The site to be bound on this helicase domain-containing protein poses a problem of mixed chemistry. Its helices present nonpolar and aromatic side chains right beside arginine and lysine, and neighbouring loops expose backbone groups. A partner, here a 78-residue minibinder, has to cover the greasy parts without leaving the polar ones unsatisfied.

Target sequence: MKNALVTVLSAMGERLVWLPEYDKVAAWLSDNNGKGLLLFGNCGRGKSLITRYAIPMLLRKFANRIVTVVDCGAQDVCIDEVLKRKFIALDDIGVEVDRVEFGTRRNVVVEIVNKVQDNPDRMVIASSNLSGEGIKERYGDRIYDRIKYLCYRVAFNGNSLRK

Starting binder: SILDEVKDKLKEYMKNGSAELKFIEPDGSTLTFSFSGDLSPEDLLLIASAYVYAYYGTDDIEEFDRIVEEVKEFLKTL

Structure prediction before any mutation:
Amino acid sequence: MKNALVTVLSAMGERLVWLPEYDKVAAWLSDNNGKGLLLFGNCGRGKSLITRYAIPMLLRKFANRIVTVVDCGAQDVCIDEVLKRKFIALDDIGVEVDRVEFGTRRNVVVEIVNKVQDNPDRMVIASSNLSGEGIKERYGDRIYDRIKYLCYRVAFNGNSLRK
Amino acid sequence: SILDEVKDKLKEYMKNGSAELKFIEPDGSTLTFSFSGDLSPEDLLLIASAYVYAYYGTDDIEEFDRIVEEVKEFLKTL
Repeated sequence: MKNALVTVLSAMGERLVWLPEYDKVAAWLSDNNGKGLLLFGNCGRGKSLITRYAIPMLLRKFANRIVTVVDCGAQDVCIDEVLKRKFIALDDIGVEVDRVEFGTRRNVVVEIVNKVQDNPDRMVIASSNLSGEGIKERYGDRIYDRIKYLCYRVAFNGNSLRK
Repeated sequence: SILDEVKDKLKEYMKNGSAELKFIEPDGSTLTFSFSGDLSPEDLLLIASAYVYAYYGTDDIEEFDRIVEEVKEFLKTL
């Protein structure tokens, strides 16, 4: 699984500098113990390439999983359709806008986290440009604790590796 | 078609030592999938599969599966 991830990421965009963070993603791919994955931090596009393209393709090819990819910044996200899916990739959590439906505020990230918590056959994979503290501030302590329980967390701290 | 584009770029890689597939992301930016260097048939299939997934994986997984299998069979002819 690590070699496949290296091959795909090295082919996408500019030359890949292999980071310790990618080793953690590869380890998760090899043995996740039913846990999802959270990629977070202020480092570049690597998180989104992994979340939108690399992991979903590799899970389809090698684990027979169908991963539904959700762009959290998109204006046309349908929460009810996303909730029907077992394996969900949420790109750029934190930027989504709450929806008001029948007088109730709904947030796609919160609802998926709660659904995965209640259903152990489900999995969420997420990326965010927020820090861990930023995610906690965005969603509150309870939802952040659930994310920590449900997901392996990989911090993309690229300050020393920025350009 | 996407399959024809993949086949053409694989042939280009075999002839010239490099080729690129281009995908336009939802934000309008271009994402490239490069064939370069000494790549095994398995590597070529993985890179091609990532490109095909960018087009079809979320929206039409049956088409993704079909095209990936056809690329796999095409690679056997090279």

Nothing here is measured: the structures are computed, and every change in binding is a model's estimate. Mutations are always in the binder. Each candidate is built on the current lead, at first the starting binder, and its mutations are carried forward only if it is predicted to bind better.

## Candidate 1: along the second strand

Which better describes S29Y/T32K: a stronger binder than the current lead, or a weaker one?

Prediction: Neither; it binds about equally.

Binder S29 only grazes target R45, whereas tyrosine rests against it. Nearby, the backbone hydrogen bond from binder position 32 to target G13 disappears with lysine. The gain and loss may cancel, and neither mutation is kept.

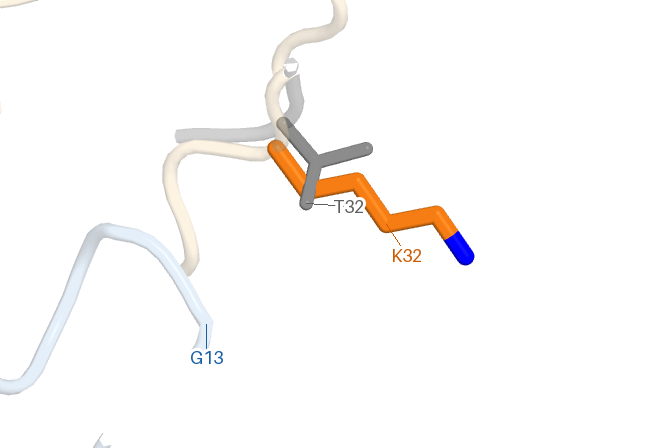
T32K near target G13, with the old side chain gray, the new one orange and the target blue. These views use one predicted model apiece and draw its polar contacts as dashes; the text follows the consensus of the predictions, so the two can differ.

## Candidate 2: strand and helix

Is S34G/S49W likely to hurt the interaction with the target?

Prediction: Yes, severely.

Glycine keeps serine's backbone hydrogen bond to target A11, though it may loosen the strand. In the second helix, binder S49 sits against target M57, but the bulkier tryptophan lies on target R60 and K61. Neighbouring contacts rearrange, and binder L46 loses target F62, which suggests crowding.

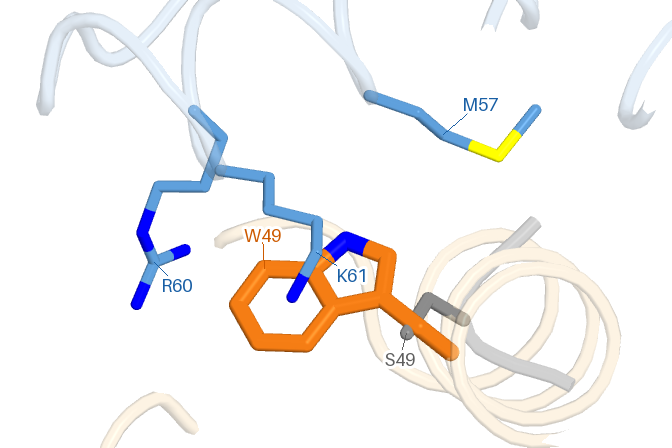
S49W with target M57, R60 and K61.

## Candidate 3: nonpolar strand residues

Does L31F/F33I cost anything in binding?

Prediction: Yes, binding is lost.

In the second strand, position 31 still covers target L49 and Y53, and position 33 still meets target M12. Between them, however, binder T32 loses its backbone hydrogen bond to target G13. The new shapes may hold the strand less snugly, even though both remain hydrophobic.

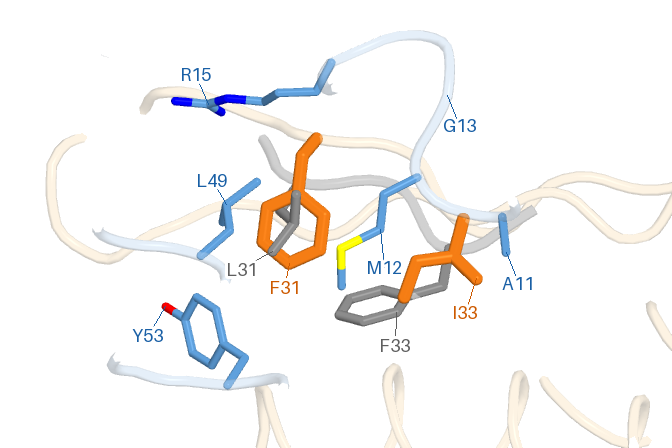
L31F/F33I among target A11, M12, G13, L49 and Y53.

## Candidate 4: loop and helix

Any binding penalty from P26V/Y53I?

Prediction: Yes, a heavy one.

Binder P26, in a loop, just brushes target R52. Binder Y53, in the second helix, lies on target P56 and M57 and hydrogen-bonds to the backbone of target V67. The variant cannot be placed reliably. Isoleucine lacks tyrosine's ring and hydroxyl, a plausible cause, although removing proline could also unsettle the loop.

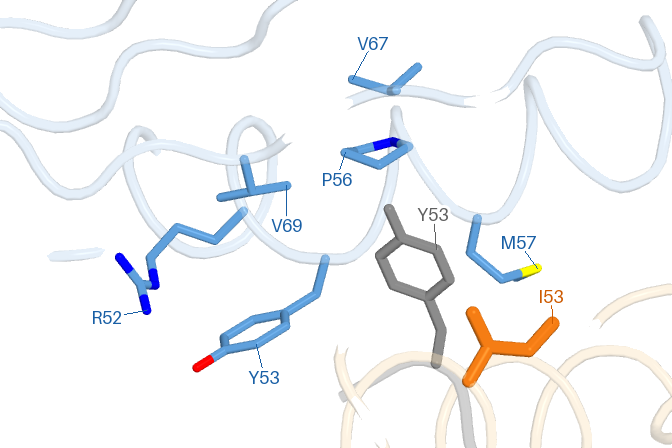
Y53I, laid onto the earlier design's pose, near target P56, M57 and V67.

## Candidate 5: a ring and a charge

Imagine the current lead changed only by F23Q/D65G. How would its affinity compare?

Prediction: Much lower affinity.

Binder D65, in the third helix, forms a salt bridge with target R60 that glycine cannot make. Binder F23, in the first strand, hardly reaches target Y53, so it may mainly support the fold. Neither replacement holds a contact, the binder shifts, and hydrogen bonds to target T7 and G13 go.

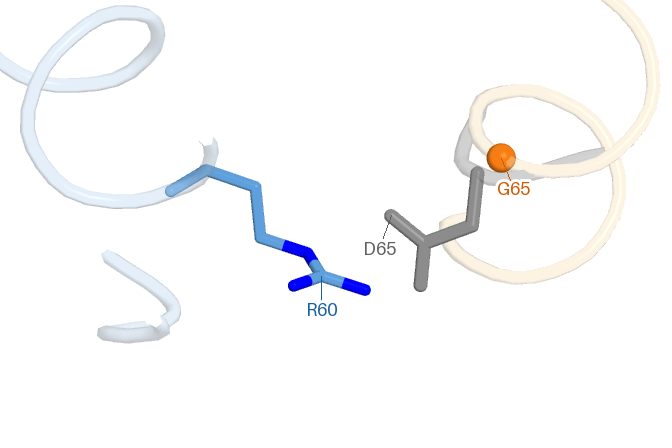
D65G beside target R60.

## Candidate 6: two acids

Is D43E/D65E a stronger binder than the current lead, or a weaker one?

Prediction: A weaker one.

Both side chains lengthen by one carbon. Binder E65 preserves the salt bridge to target R60, but E43, in the second helix, touches target T7 without aspartate's hydrogen bond. Binder L45 also slips off target K61. At position 43, reach may matter more than charge.

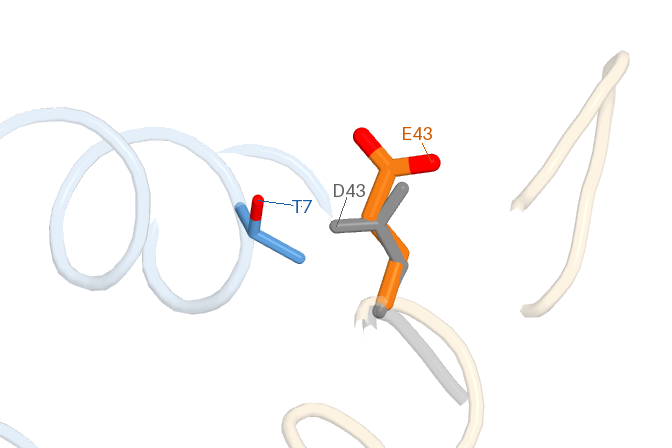
D43E beside target T7.

## Candidate 7: early in the second helix

Should we expect D43A/L46A to harm the interaction?

Prediction: Yes, badly.

Binder L46 nestles among target A4, T7, K61 and F62, while binder D43 hydrogen-bonds to target T7. The alanines make only glancing contact. Binder A50 now meets target V8, but that apparently cannot replace the buried leucine and the polar bond.

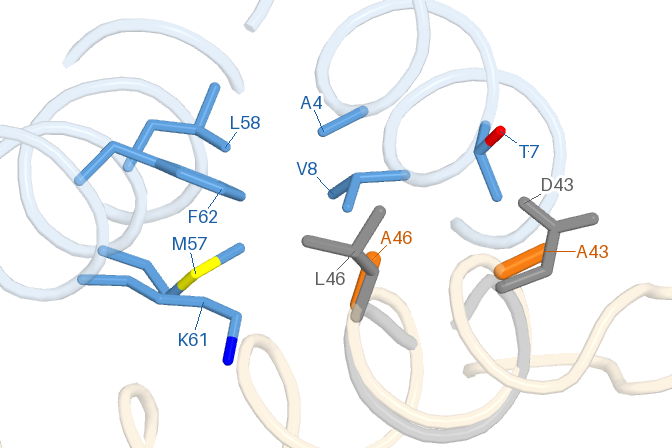
L46A/D43A facing target A4, T7, V8, K61 and F62.

## Candidate 8: the first and second helices

Does I2V/Y53W give up any binding?

Prediction: No, it gains binding.

Position 2 has no lasting target contact either way, so position 53 is the likelier source. Tryptophan retains tyrosine's contacts with target P56 and M57 and adds target Y53 and R60. Its hydrogen bond goes to the backbone of target R52 instead of V67. The broader ring seems to cover more surface while still offering a donor. Both mutations enter the current lead.

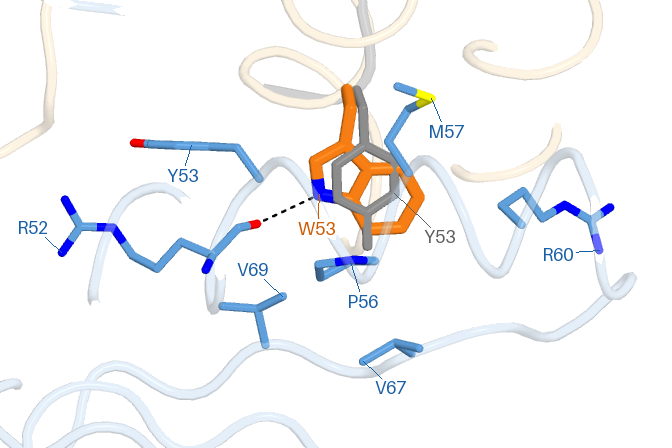
Y53W among target R52, Y53, P56, M57, R60 and V67.

## Candidate 9: positions 31 and 50

Is there a binding penalty for L31F/A50Q?

Prediction: Yes, a large one.

Binder A50, in the second helix, barely reaches target V8 and M57. Glutamine extends to target M12, Y53 and M57, even hydrogen-bonding to the backbone of that tyrosine, while binder position 31 loses target L49. A long polar side chain may be costly to bury in such greasy surroundings, whatever contacts it adds.

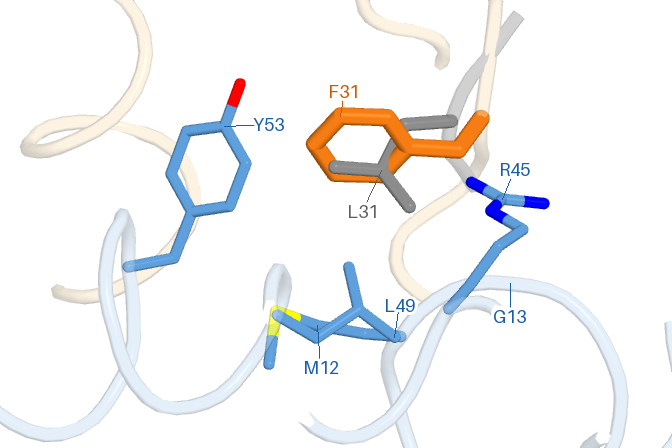
L31F with target M12, L49 and Y53.

## Candidate 10: positions 25 and 53

Suppose the current lead carried E25Y/W53L. How would affinity compare?

Prediction: Far lower.

In the current lead, binder E25 on the first strand forms a salt bridge with target R52 and a hydrogen bond with target Y53. Tyrosine removes that charge, and leucine removes the ring and donor of binder W53. No dependable arrangement emerges, and either loss could be responsible.

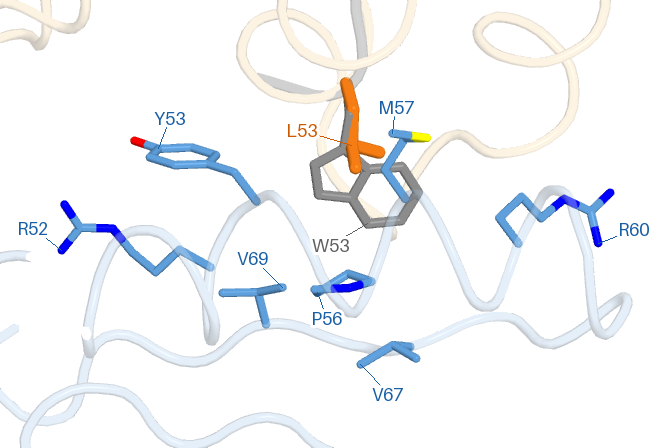
W53L, laid onto the earlier design's pose, near target R52, Y53, P56 and M57.

## Candidate 11: the second helix and following loop

Does W53I/T58N make a stronger binder or a weaker one?

Prediction: A much weaker one.

Binder T58 rests on target T68 and hydrogen-bonds to the backbone of target V69; asparagine holds neither. The binder moves, leaving I53 skimming target A4, V8 and F62, away from tryptophan's site. As in candidates 4 and 10, a branched aliphatic residue seems a poor substitute for the ring.

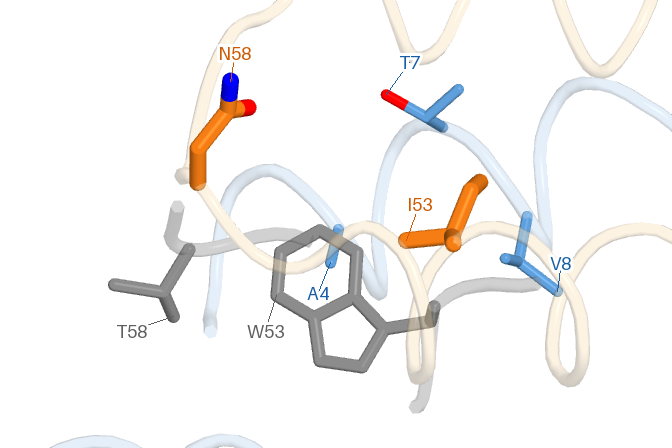
W53I/T58N, with the old binder laid onto the new pose, near target A4, V8 and T7.

## Candidate 12: positions 31 and 34

Is L31T/S34G likely to damage binding?

Prediction: Yes, greatly.

Binder L31 spans target L49 and Y53, whereas the shorter, more polar threonine only brushes target M12 and L49. Glycine again preserves the backbone bond to target A11. Lost nonpolar coverage is the visible change, but S34G also features in candidate 2 and may contribute.

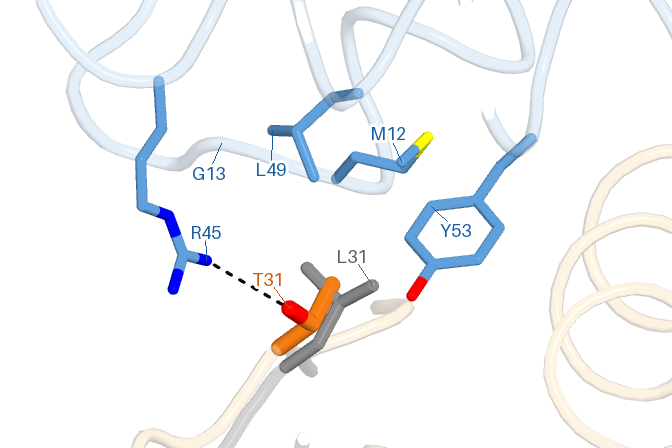
L31T with target M12, L49 and Y53.

## Candidate 13: the same strand positions

Does L31E/S34V come at a cost in binding?

Prediction: Yes, a steep one.

The model finds no convincing placement. Glutamate would put a charge where leucine covers target L49 and Y53, which is probably unfavorable. Valine's effect on the backbone bond from binder position 34 to target A11 cannot be separated out.

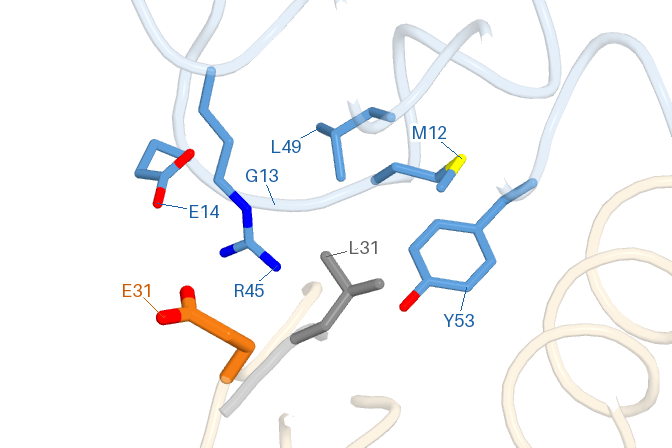
L31E, laid onto the earlier design's pose, near target M12, L49 and Y53.

## Candidate 14: rings on the strand

Any penalty from L31F/F33H?

Prediction: Yes, a severe one.

Again the binder's position is uncertain. Binder F33 ordinarily lies against target M12, and histidine offers a smaller, more polar ring to that greasy side chain. Candidate 3 shares L31F yet loses less, hinting at histidine, though it is built on an earlier lead.

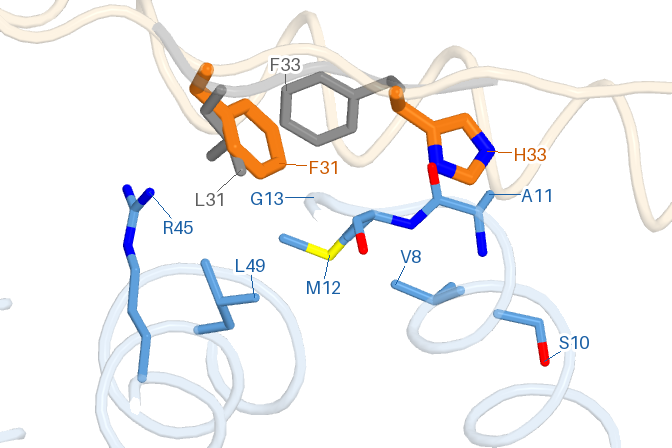
L31F/F33H, laid onto the earlier design's pose, near target A11, M12 and L49.

## Candidate 15: positions 29 and 31

Picture the current lead with only S29L/L31M changed. What happens to affinity?

Prediction: It falls.

Binder position 29 makes no persistent contact before or after. Methionine keeps target Y53 but lets go of target L49, and a new hydrogen bond from binder T58 to the backbone of target V67 does not compensate. Leucine's branched shape may fit better than a flexible chain.

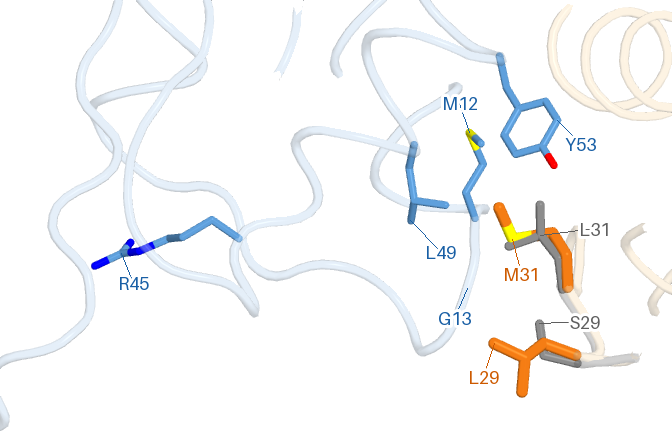
L31M/S29L with target R45, L49 and Y53.

## Candidate 16: shorter side chains

Is E25D/L45V stronger or weaker than the current lead?

Prediction: Weaker.

Aspartate keeps the charge but loses glutamate's salt bridge to target R52 and hydrogen bond to target Y53, probably for lack of reach. Binder position 45 only grazes target K61 either way. Elsewhere, binder T58 trades target T68 for V69, and binder K72 approaches target K61, a possible repulsion.

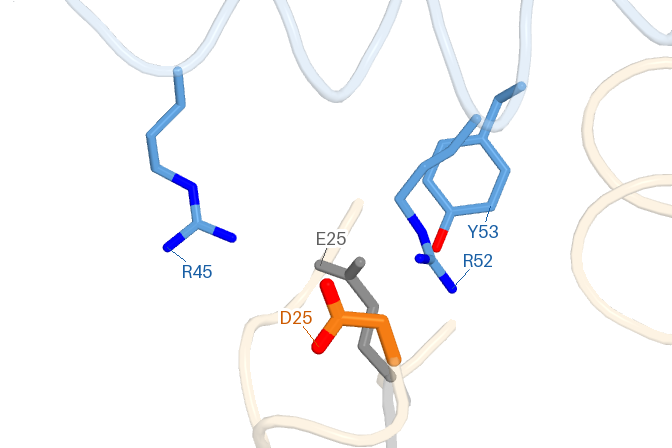
E25D with target R45, R52 and Y53.

## Candidate 17: positions 31 and 47

Would L31K/I47V be expected to hurt the interaction?

Prediction: Yes, sharply.

Lysine still lies on target Y53 but leaves target L49 and brings charge to a nonpolar spot. In the second helix, trimming binder I47 to valine retains target A11 and gives up target T7. Both mutations thin the packing, so they may share the loss.

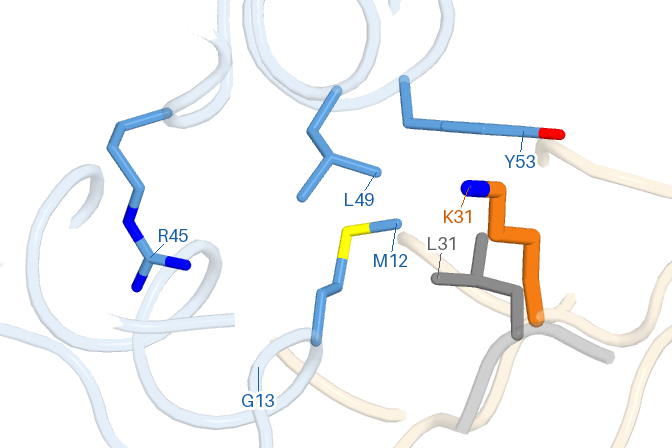
L31K with target M12, L49 and Y53.

## Candidate 18: positions 50 and 58

Does A50V/T58A sacrifice any binding?

Prediction: No, binding improves.

Where alanine scarcely touches, binder V50 fits against target V8, M12, Y53 and M57. Binder A58 stays on target T68 without threonine's hydrogen bond to target V69, and binder W53 loses target R60. Valine probably drives the gain by filling a greasy gap without the length and polarity of glutamine, though it is not tested alone. Both mutations are kept.

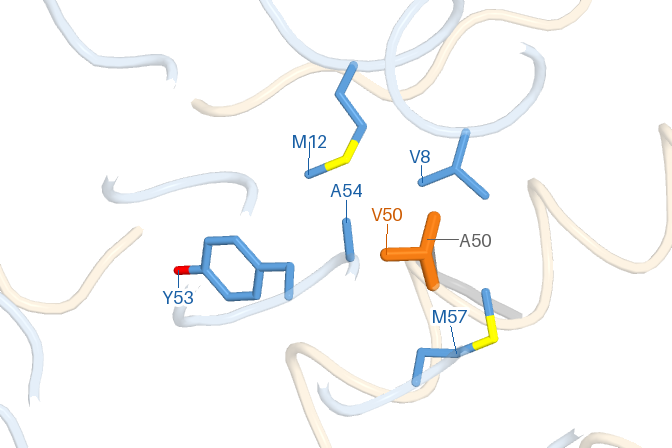
A50V among target V8, M12, Y53, A54 and M57.

## What this target wants

The best design is candidate 18, carrying I2V/A50V/Y53W/T58A. It is predicted to bind far better than the starting binder, with a confidently modelled interface.

Final binder: SVLDEVKDKLKEYMKNGSAELKFIEPDGSTLTFSFSGDLSPEDLLLIASVYVWAYYGADDIEEFDRIVEEVKEFLKTL

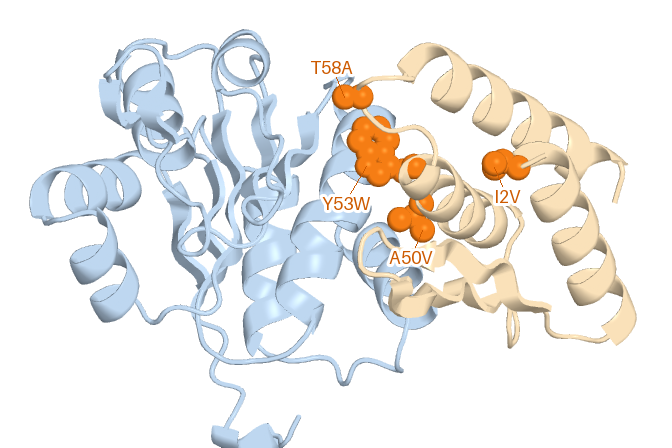
The final complex, with the target pale blue, the binder pale orange and side chains that differ from the start as orange spheres.

Because mutations come in pairs, preferences at single positions are inferences. The predictions favor a nonpolar core on the binder's second helix: leucine at 46 against target A4, T7, K61 and F62, isoleucine at 47, a small residue at 49, and compact valine at 50. Position 53 appears to need an aromatic ring with a hydrogen-bond donor, preferably tryptophan, over target P56 and M57.

On the second strand, they favor L31 against target L49 and Y53 and F33 against target M12, with T32 and S34 making backbone bonds to target G13 and A11. Around this core, they favor acids of suitable length: binder E25 for target Y53 and a nearby arginine (R45 in the final model), D43 for target T7, and D65 for target R60. The final model also pairs binder D59 with target R85.

The changes to avoid, by these predictions, are polar or charged residues in the greasy core, aliphatic residues at binder position 53, bulk at 49, trimming 46 or 47, and replacing L31, even with another hydrophobic residue.